Target, primosomal replication protein N from Betaproteobacteria (possibly one domain of it): MSSTTLEANQLVIAGEVVQIAELRYTPAGIPLLSFTLQHISEKTEAGMQRRVECAVPVMAMGSIAEQHKHLKEGTRARAAGFLAKRSMKSTQLVLHITTLEII

Starting nanobody, the first reference, with both chains numbered straight through: QVQLQESGGGLVQAGGSLRLSCAASRSISNVFMENWYRQPPGMQRELVATILYFGMTDYADSVKGRFTISRDRARNTVYLQMNSLKPEDTGVYYCNAGVWLGGGVGLRQYWGQGTQVTVSS

Modelled complex:
Amino acid sequence: MSSTTLEANQLVIAGEVVQIAELRYTPAGIPLLSFTLQHISEKTEAGMQRRVECAVPVMAMGSIAEQHKHLKEGTRARAAGFLAKRSMKSTQLVLHITTLEII
Amino acid sequence: QVQLQESGGGLVQAGGSLRLSCAASRSISNVFMENWYRQPPGMQRELVATILYFGMTDYADSVKGRFTISRDRARNTVYLQMNSLKPEDTGVYYCNAGVWLGGGVGLRQYWGQGTQVTVSS
């Protein structure tokens, strides 16, 4: 059934799109889109209800970025992808998305 | 504030090679991408090579197969190896770094001052 795999790295999170960065491209024209998902929910943890708020930085590269190049702040969306460092020397993470579903 | 400084430019005959260096004055955390641009005489600056922090590289068609971007993290330096140089490669070469802003909004750019590359026929 379950095995521990070092390859597991998936995150799904929904939120409101904020702080959309200017679209950028590589020399070959691969688009790069970044924004923040502002997430708010309530969870049961250790038998107690608590509010969960977080701002998840998001990077989209390639076709997913092209598909959403007109994304607007205030949009509610569900994102799925994998976590990676924001840069080689950063301890901060960014969600590299493979899907984005407008809710 | 981080300063970028290019070096390694000069005069070279067609068919020759040069290696440009772009040294940062200090380590830059949050670097997402590093780039080389060039500005031919009387023309607009153009992006010729990119390296993302995780190692993916990309090149303009005009230099693909001849130019290679690379990075030495220990020296805070990015390189552009230019082989099989042509007169049309003449121009001022600038390095550029795209760095995440602290709030997660976009990439701030840092620019070098440029180094002249002249390729004679």
């Amino acid at each position: 059934m379950s095995s521990t795999t070092l390859e597991a790295n998936q995150l799904v999170i929904a939120g409101e799109v904020v702080q959309i960065a200017e679209l950028r491209y590589t020399p070959a024209g691969i688009p790069l889109l970044s924004f923040t998902l502002q997430h708010i929910s309530e969870k049961t943890e250790a038998g107690m209800q608590r509010r969960v708020e977080c701002a998840v930085p998001v990077m989209a590269m390639g076709s997913i970025a092209e598909q959403h190049k007109h994304l607007k702040e205030g949009t509610r969306a569900r994102a799925a992808g994998f976590l990676a460092k924001r840069s080689m020397k950063s301890t901060q993470l960014v969600l590299h998305i493979t899907t984005l579903e407008i809710i | 504030q981080v300063q970028l400084q290019e070096s390694g430019g000069g005069l070279v005959q067609a068919g020759g090679s040069l290696r440009l260096s772009c040294a940062a004055s200090r380590s830059i955390s949050n670097v997402f991408m590093e780039n080389w641009y060039r500005q031919p005489p009387g023309m607009q600056r153009e992006l010729v090579a990119t390296i993302l922090y995780f190692g993916m590289t990309d090149y303009a068609d005009s230099v693909k197969g001849r130019f290679t971007i690379s990075r030495d993290r220990a020296r805070n330096t990015v390189y552009l190896q230019m082989n099989s140089l042509k007169p049309e490669d003449t121009g001022v070469y600038y390095c550029n770094a795209g760095v995440w802003l602290g709030g997660g909004v976009g990439l701030r750019q840092y620019w070098g001052q440029g180094t002249q590359v002249t390729v004679s026929s």

Every structure and every binding result here comes from computation; none was measured in a laboratory.

## Mutant 1: S29G and D58L

Problem: S29 sits in CDR1 and D58 in CDR2. What happens when the first loses its side chain and the second becomes greasy?

Solution: The mutant ranks worse, so the reference stays. D58 hydrogen-bonds to the target's T26 and the backbone of A28, and lies against P27; S29 only grazes S87 and K89. The model finds no reliable placement for the mutant. Leucine cannot make D58's hydrogen bonds, which may be the cause, though the mutations are not separated.

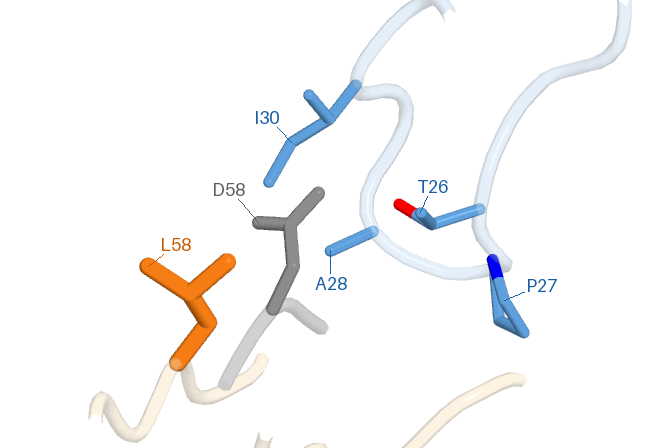
D58L, with the old side chain in gray, the new one in orange and target residues T26, P27, A28 and I30 in blue. In every panel, a dashed line is a polar contact in that particular model; only those that persist from model to model count as bonds in the text.

## Mutant 2: Y53Q and D58T

Problem: Both mutations fall in CDR2. Can smaller, uncharged polar side chains do the work of Y53 and D58?

Solution: Predicted binding is weaker, and the reference is kept. Y53 hydrogen-bonds to the backbone of target K85 and covers R86, S87 and M88, while D58 holds T26 and A28 as before. With both changed, no dependable pose emerges. Glutamine has no aromatic ring to cover that surface, a plausible but unisolated reason.

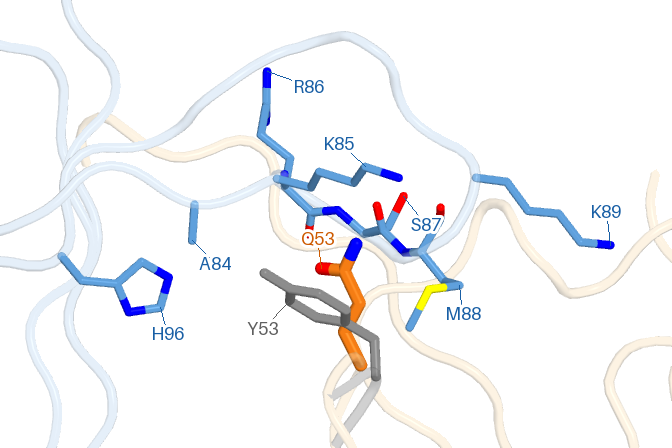
Y53Q laid onto the reference's pose, with target residues A84, K85, R86, S87, M88, K89 and H96.

## Mutant 3: S27M and L52Y

Problem: S27 is in CDR1, L52 in CDR2. Does a larger side chain at each position help?

Solution: The modelled interface deteriorates, and the reference does not change. S27 hydrogen-bonds to target K89, and L52 rests on M61. The mutant's placement is too uncertain to show replacement contacts. Tyrosine is bulkier and more polar than leucine, which may suit the greasy M61 poorly, but S27M could share the blame.

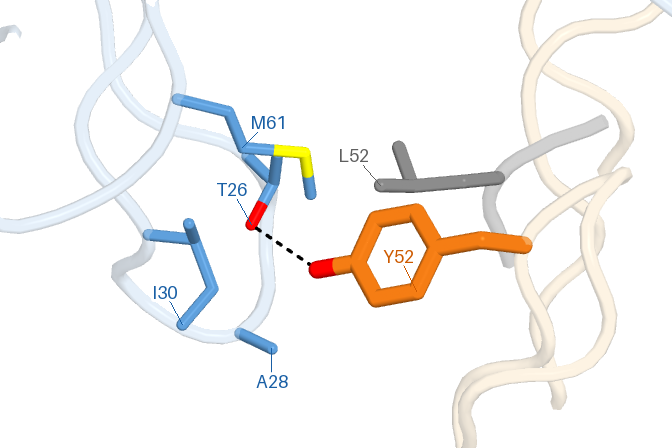
L52Y, with target residues T26, A28, I30 and M61.

## Mutant 4: G103S

Problem: G103 lies in CDR3. What does one small hydroxyl side chain do here?

Solution: This mutant ranks far better and becomes the reference, carrying S103 forward. G103 lightly touches target Q19 and T36; S103 lightly touches R86 and Q92 instead. Nearby, N30 now hydrogen-bonds to S87, V105 reaches P57 and L107 reaches R24. Since S103 itself makes so little contact, the gain perhaps comes through these neighbors.

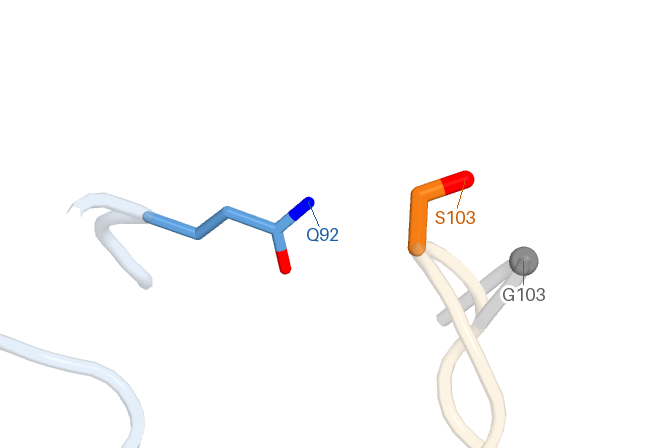
G103S, with target residue Q92.

## Mutant 5: N30D

Problem: N30, in CDR1, hydrogen-bonds to target S87. Does a negative charge improve on it?

Solution: Predicted binding is essentially unchanged, so the reference stands. D30 keeps the hydrogen bond to S87 and adds one from its own backbone, while G102's backbone bonds to R86. Asparagine and aspartate are close in size and both polar, which probably explains the small effect.

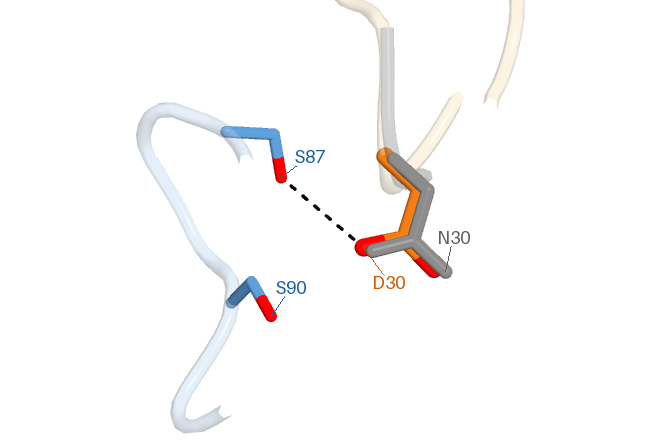
N30D, with target residues S87 and S90.

## Mutant 6: G98I and G106N

Problem: Two CDR3 glycines gain side chains, one greasy and one polar. Does the loop profit?

Solution: The mutant outperforms the reference in silico and replaces it, carrying I98 and N106 forward. G98 had no steady contact, but I98 lies against target R24. G106 merely brushed A21, whereas N106 hydrogen-bonds to Q19. Y53 trades its bond to the K85 backbone for one to H96, and N30 loses its bond to S87. The added side chains probably help by filling space glycine left empty, but their shares are unknown.

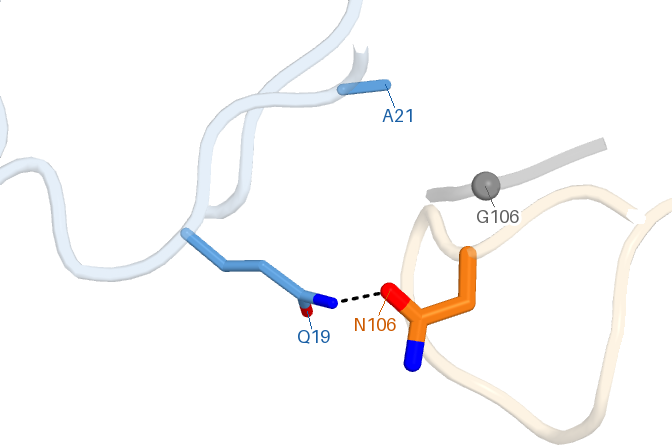
G106N, with target residues Q19 and A21.

## Mutant 7: N106R and Q109D

Problem: Two more CDR3 positions change, one to a positive charge and one to a negative. What do the charges do?

Solution: The modelled interface improves again; R106 and D109 join the reference. R106 gives up N106's hydrogen bond to target Q19 and keeps only slight contact. Q109 had little contact with R24, but D109 forms a salt bridge with it. That pairing of opposite charges is the likeliest benefit, although the mutations were not tried apart.

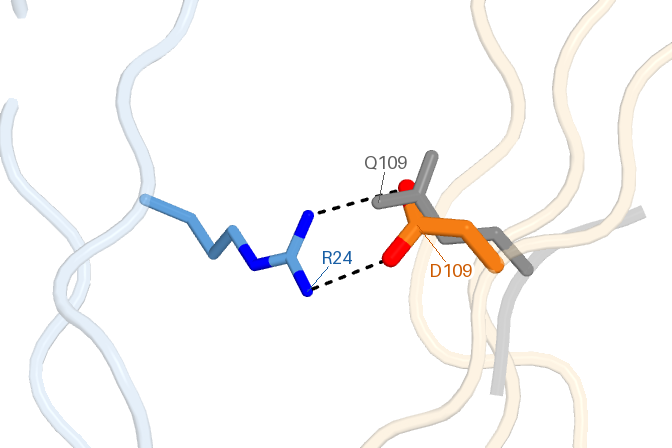
Q109D, with target residue R24.

## Mutant 8: N30D and R106N

Problem: D30 returns in CDR1, while position 106 in CDR3 goes back to asparagine. Do they work together?

Solution: The pair is predicted to bind more weakly, and the reference remains. Yet D30 forms a salt bridge with target R86 and hydrogen bonds to S87 and S90, and N106 recovers its bond to Q19. L107 does lose its contact with R24, but the contacts as a whole do not explain the result.

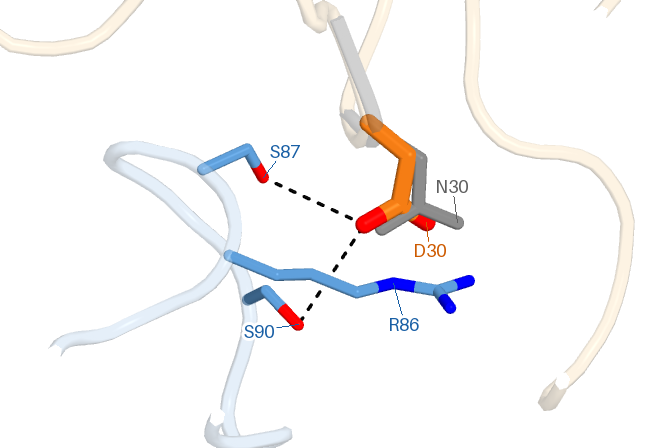
N30D, with target residues R86, S87 and S90.

## Mutant 9: S103L

Problem: Would a large greasy side chain at CDR3 position 103 do better than serine?

Solution: The two rank level, and S103 stays in the reference. The backbone of residue 103 hydrogen-bonds to target R86 with either side chain. Because that bond does not depend on the side chain, the swap probably matters little.

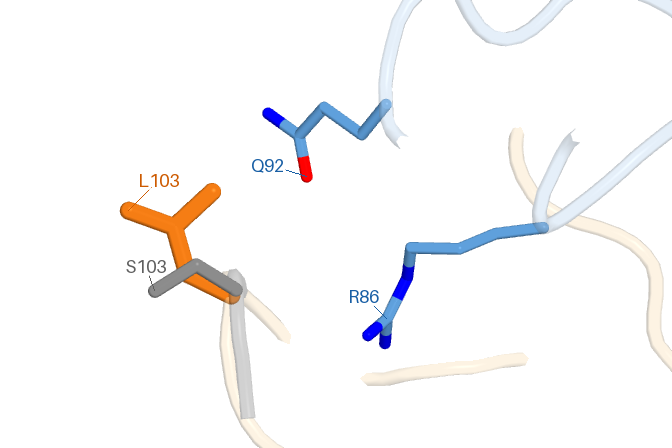
S103L, with target residues R86 and Q92.

## Mutant 10: V105Y

Problem: V105 sits in CDR3 among target residues Q19, S34, F35 and P57. Is there room for an aromatic ring?

Solution: The mutant ranks worse, and V105 is retained. Y105 still touches Q19 and P57 and adds T36, but loses S34, F35 and the backbone hydrogen bond to Q19. W100 also leaves S34. Tyrosine is probably too large for this spot.

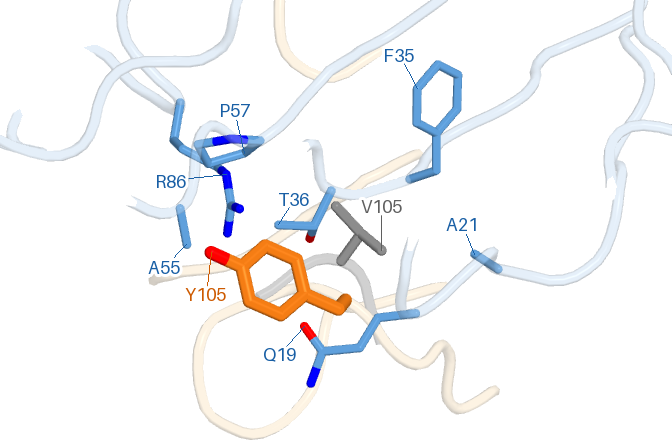
V105Y, with target residues Q19, A21, F35, T36, A55, P57 and R86.

## Mutant 11: V99A and L107S

Problem: Two greasy CDR3 side chains shrink, and one turns polar. How much is lost?

Solution: Almost nothing: predicted binding holds level, and the reference is unchanged. Neither V99 nor A99 has a steady contact. L107 lies against target A21 and R24, while S107 hydrogen-bonds to R24. That polar contact may make up for the lost greasy one.

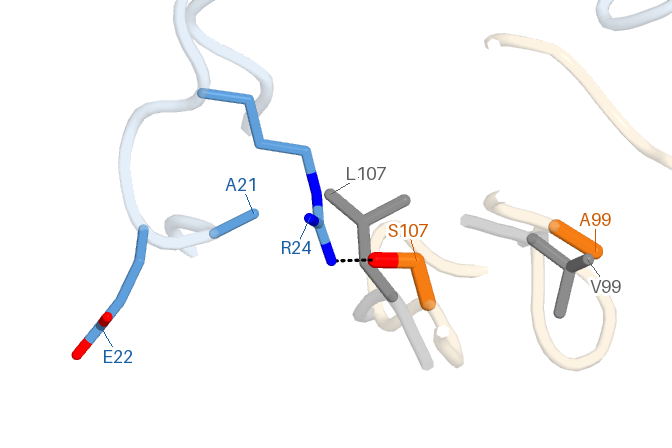
L107S and V99A, with target residues A21, E22 and R24.

## Mutant 12: N30L and L52P

Problem: N30 in CDR1 turns greasy, and L52 in CDR2 becomes proline. Does the interface survive?

Solution: The mutant ranks far worse, and the reference stays. N30 has only light contact with target S87 and S90, but L52 is set against L32 and M61. The model cannot place the mutant reliably. Proline is smaller and more rigid than leucine, so it may fill this greasy patch poorly; N30L is not ruled out.

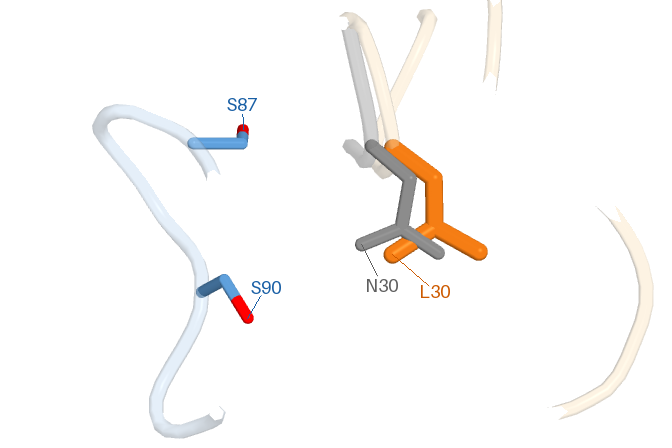
N30L laid onto the reference's pose, with target residues S87 and S90.

## Mutant 13: M56F

Problem: M56, in CDR2, touches target M61. Does an aromatic ring improve the fit?

Solution: It ranks about equal, so M56 remains. F56 keeps M61 and adds I30, but F54 lets go of M61. Both side chains are large and greasy, which probably makes them interchangeable.

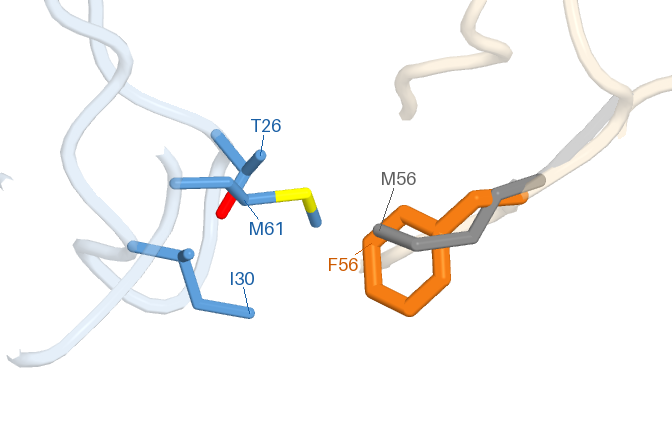
M56F, with target residues T26, I30 and M61.

## Mutant 14: Y59I

Problem: Y59 stands at the end of CDR2. Does its ring matter?

Solution: Apparently not: predicted binding is no different, and the reference keeps Y59. Tyrosine only skims target P27 and A28, and isoleucine skims P27. So slight a contact probably leaves little to lose.

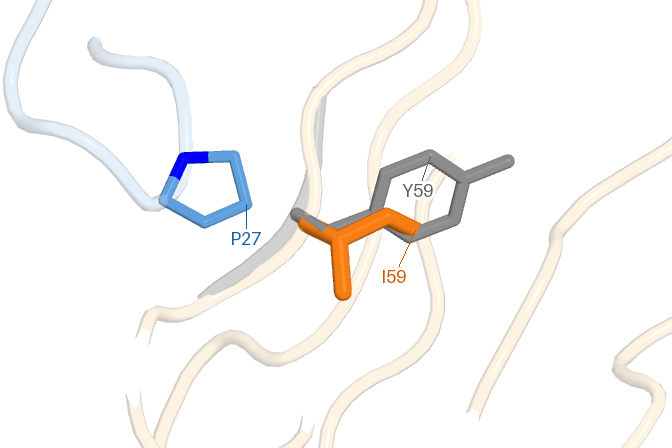
Y59I, with target residue P27.

## Mutant 15: L52G and Y59F

Problem: In CDR2, L52 loses its side chain and Y59 loses its hydroxyl. What follows?

Solution: The modelled interface deteriorates sharply, and the reference stands. G52 has no steady contact where L52 met target L32 and M61, and M56 leaves M61 too. F59 touches what Y59 touched. The missing greasy side chain at 52 is the likelier cause, though not a proven one.

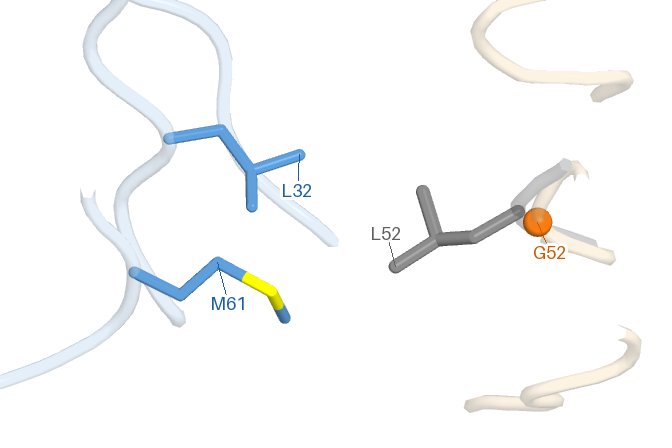
L52G, with target residues L32 and M61.

## Mutant 16: N30Y

Problem: Can a large aromatic residue at CDR1 position 30 find a partner?

Solution: It finds one, yet the mutant only matches the reference, which is kept. Y30 hydrogen-bonds to target Q92 and lies against it. Meanwhile, W100 loses its hydrogen bond to the R86 backbone and Y53 leaves S87. The gains and losses may cancel out.

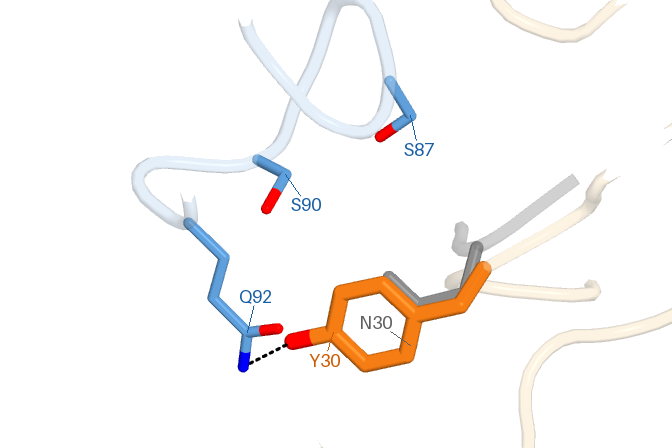
N30Y, with target residues S87, S90 and Q92.

## Mutant 17: Y53D and D58W

Problem: In CDR2, an aromatic residue becomes acidic and an acidic one becomes aromatic. Is the exchange neutral?

Solution: Far from it: predicted binding is much weaker, and the reference stays. Y53 covers target R86 and S87 and bonds to H96; D58 bonds to T26 and the A28 backbone. No trustworthy pose replaces these contacts. Tryptophan lacks aspartate's charge, and aspartate lacks tyrosine's ring, so each probably fails in the other's place.

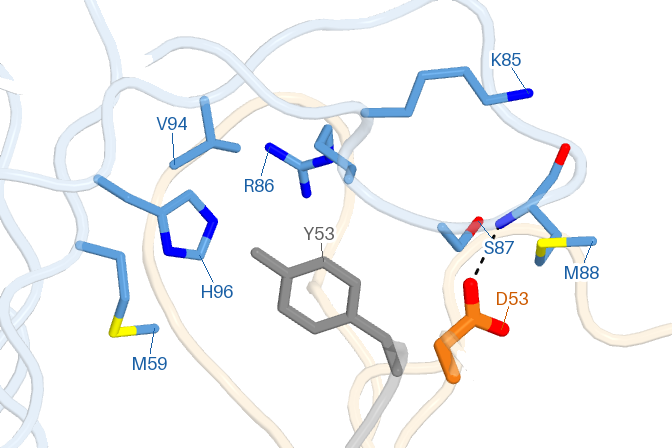
Y53D, with target residues M59, K85, R86, S87, M88, V94 and H96.

## Mutant 18: F32D and V105I

Problem: F32 in CDR1 gains a charge, while V105 in CDR3 grows slightly. Does either pay?

Solution: Together they underperform the reference badly in silico, and it is retained. D32 forms a salt bridge with target R24 but gives up L32 and M59. I105 shifts to Q19, I20 and A21, losing its backbone bond to Q19. A charged residue probably cannot replace phenylalanine against greasy L32 and M59, but the mutations are not separated.

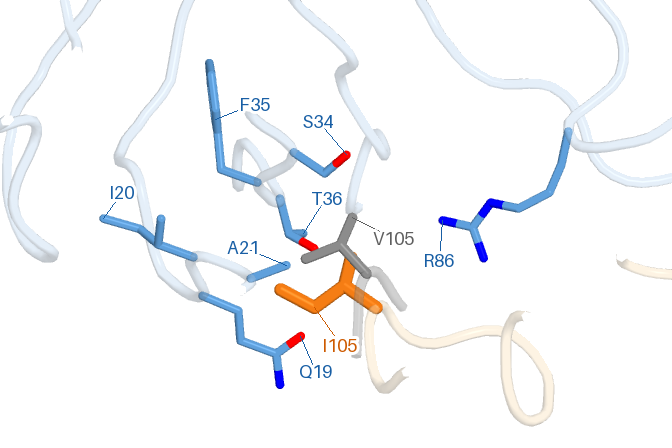
V105I, with target residues Q19, I20, A21, S34, F35, T36 and R86.

## Mutant 19: T50Y and V105S

Problem: T50 in CDR2 becomes large, and V105 in CDR3 becomes small and polar. Is the interface flexible enough?

Solution: The pair ranks far worse, leaving the reference in place. T50 rests on target P27, and V105 touches Q19, S34, F35 and P57. The model gives no reliable pose for the mutant. Serine offers less greasy surface than valine, a possible reason, but T50Y may contribute.

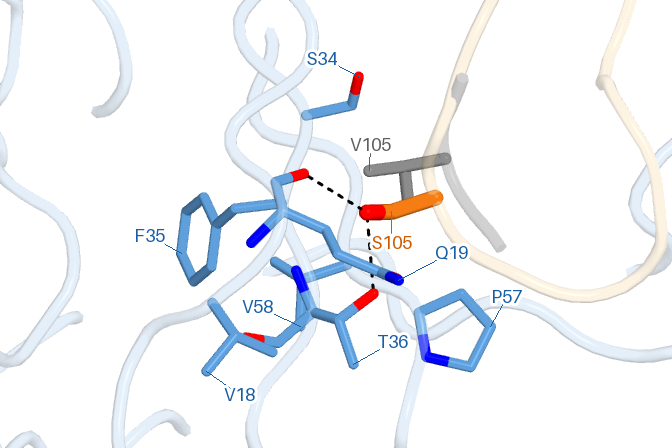
V105S, with target residues V18, Q19, S34, F35, T36, P57 and V58.

## The overall best

The best design is mutant 7, which ranks far better than the start and differs from it by G98I, G103S, G106R and Q109D.

Final sequence: QVQLQESGGGLVQAGGSLRLSCAASRSISNVFMENWYRQPPGMQRELVATILYFGMTDYADSVKGRFTISRDRARNTVYLQMNSLKPEDTGVYYCNAIVWLGSGVRLRDYWGQGTQVTVSS

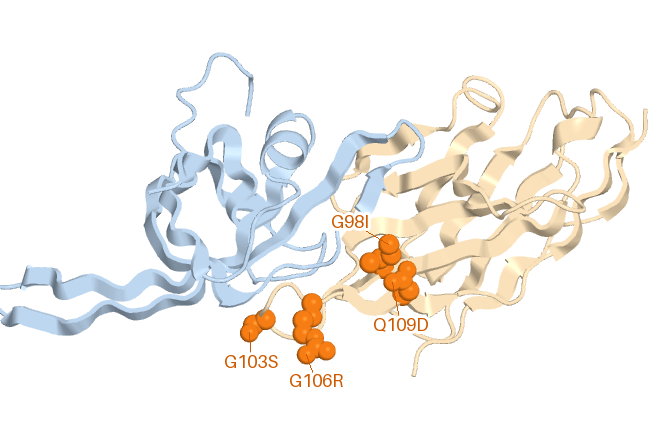
The whole final complex, with the target in pale blue, the binder in pale orange and the side chains that differ from the start as orange spheres.

## What this target wants from a binder

The predictions favor a greasy center with polar anchors around it. Position 52 appears to need leucine against target L32 and M61: tyrosine, proline and glycine all rank worse, though always beside a second mutation. Position 105 favors valine. Tyrosine alone ranks worse there, and isoleucine and serine fail in pairs.

In CDR2, keep an aspartate at 58 for T26 and A28, and an aromatic residue at 53 for the R86 and S87 surface. Every replacement tried ranks worse, but always in combination. F32 is probably best left greasy, on the evidence of one paired mutation.

In CDR3, serine at 103 is a clear predicted gain over glycine, and leucine does equally well. An acidic residue at 109 suits target R24, and isoleucine at 98 may help, though both arrived with partners.

Positions 30, 56 and 59 tolerate change when mutated alone, so they promise little. Above all, avoid trading a well-placed contact for a new one: D32 and D30 both gain salt bridges in mutants that rank worse.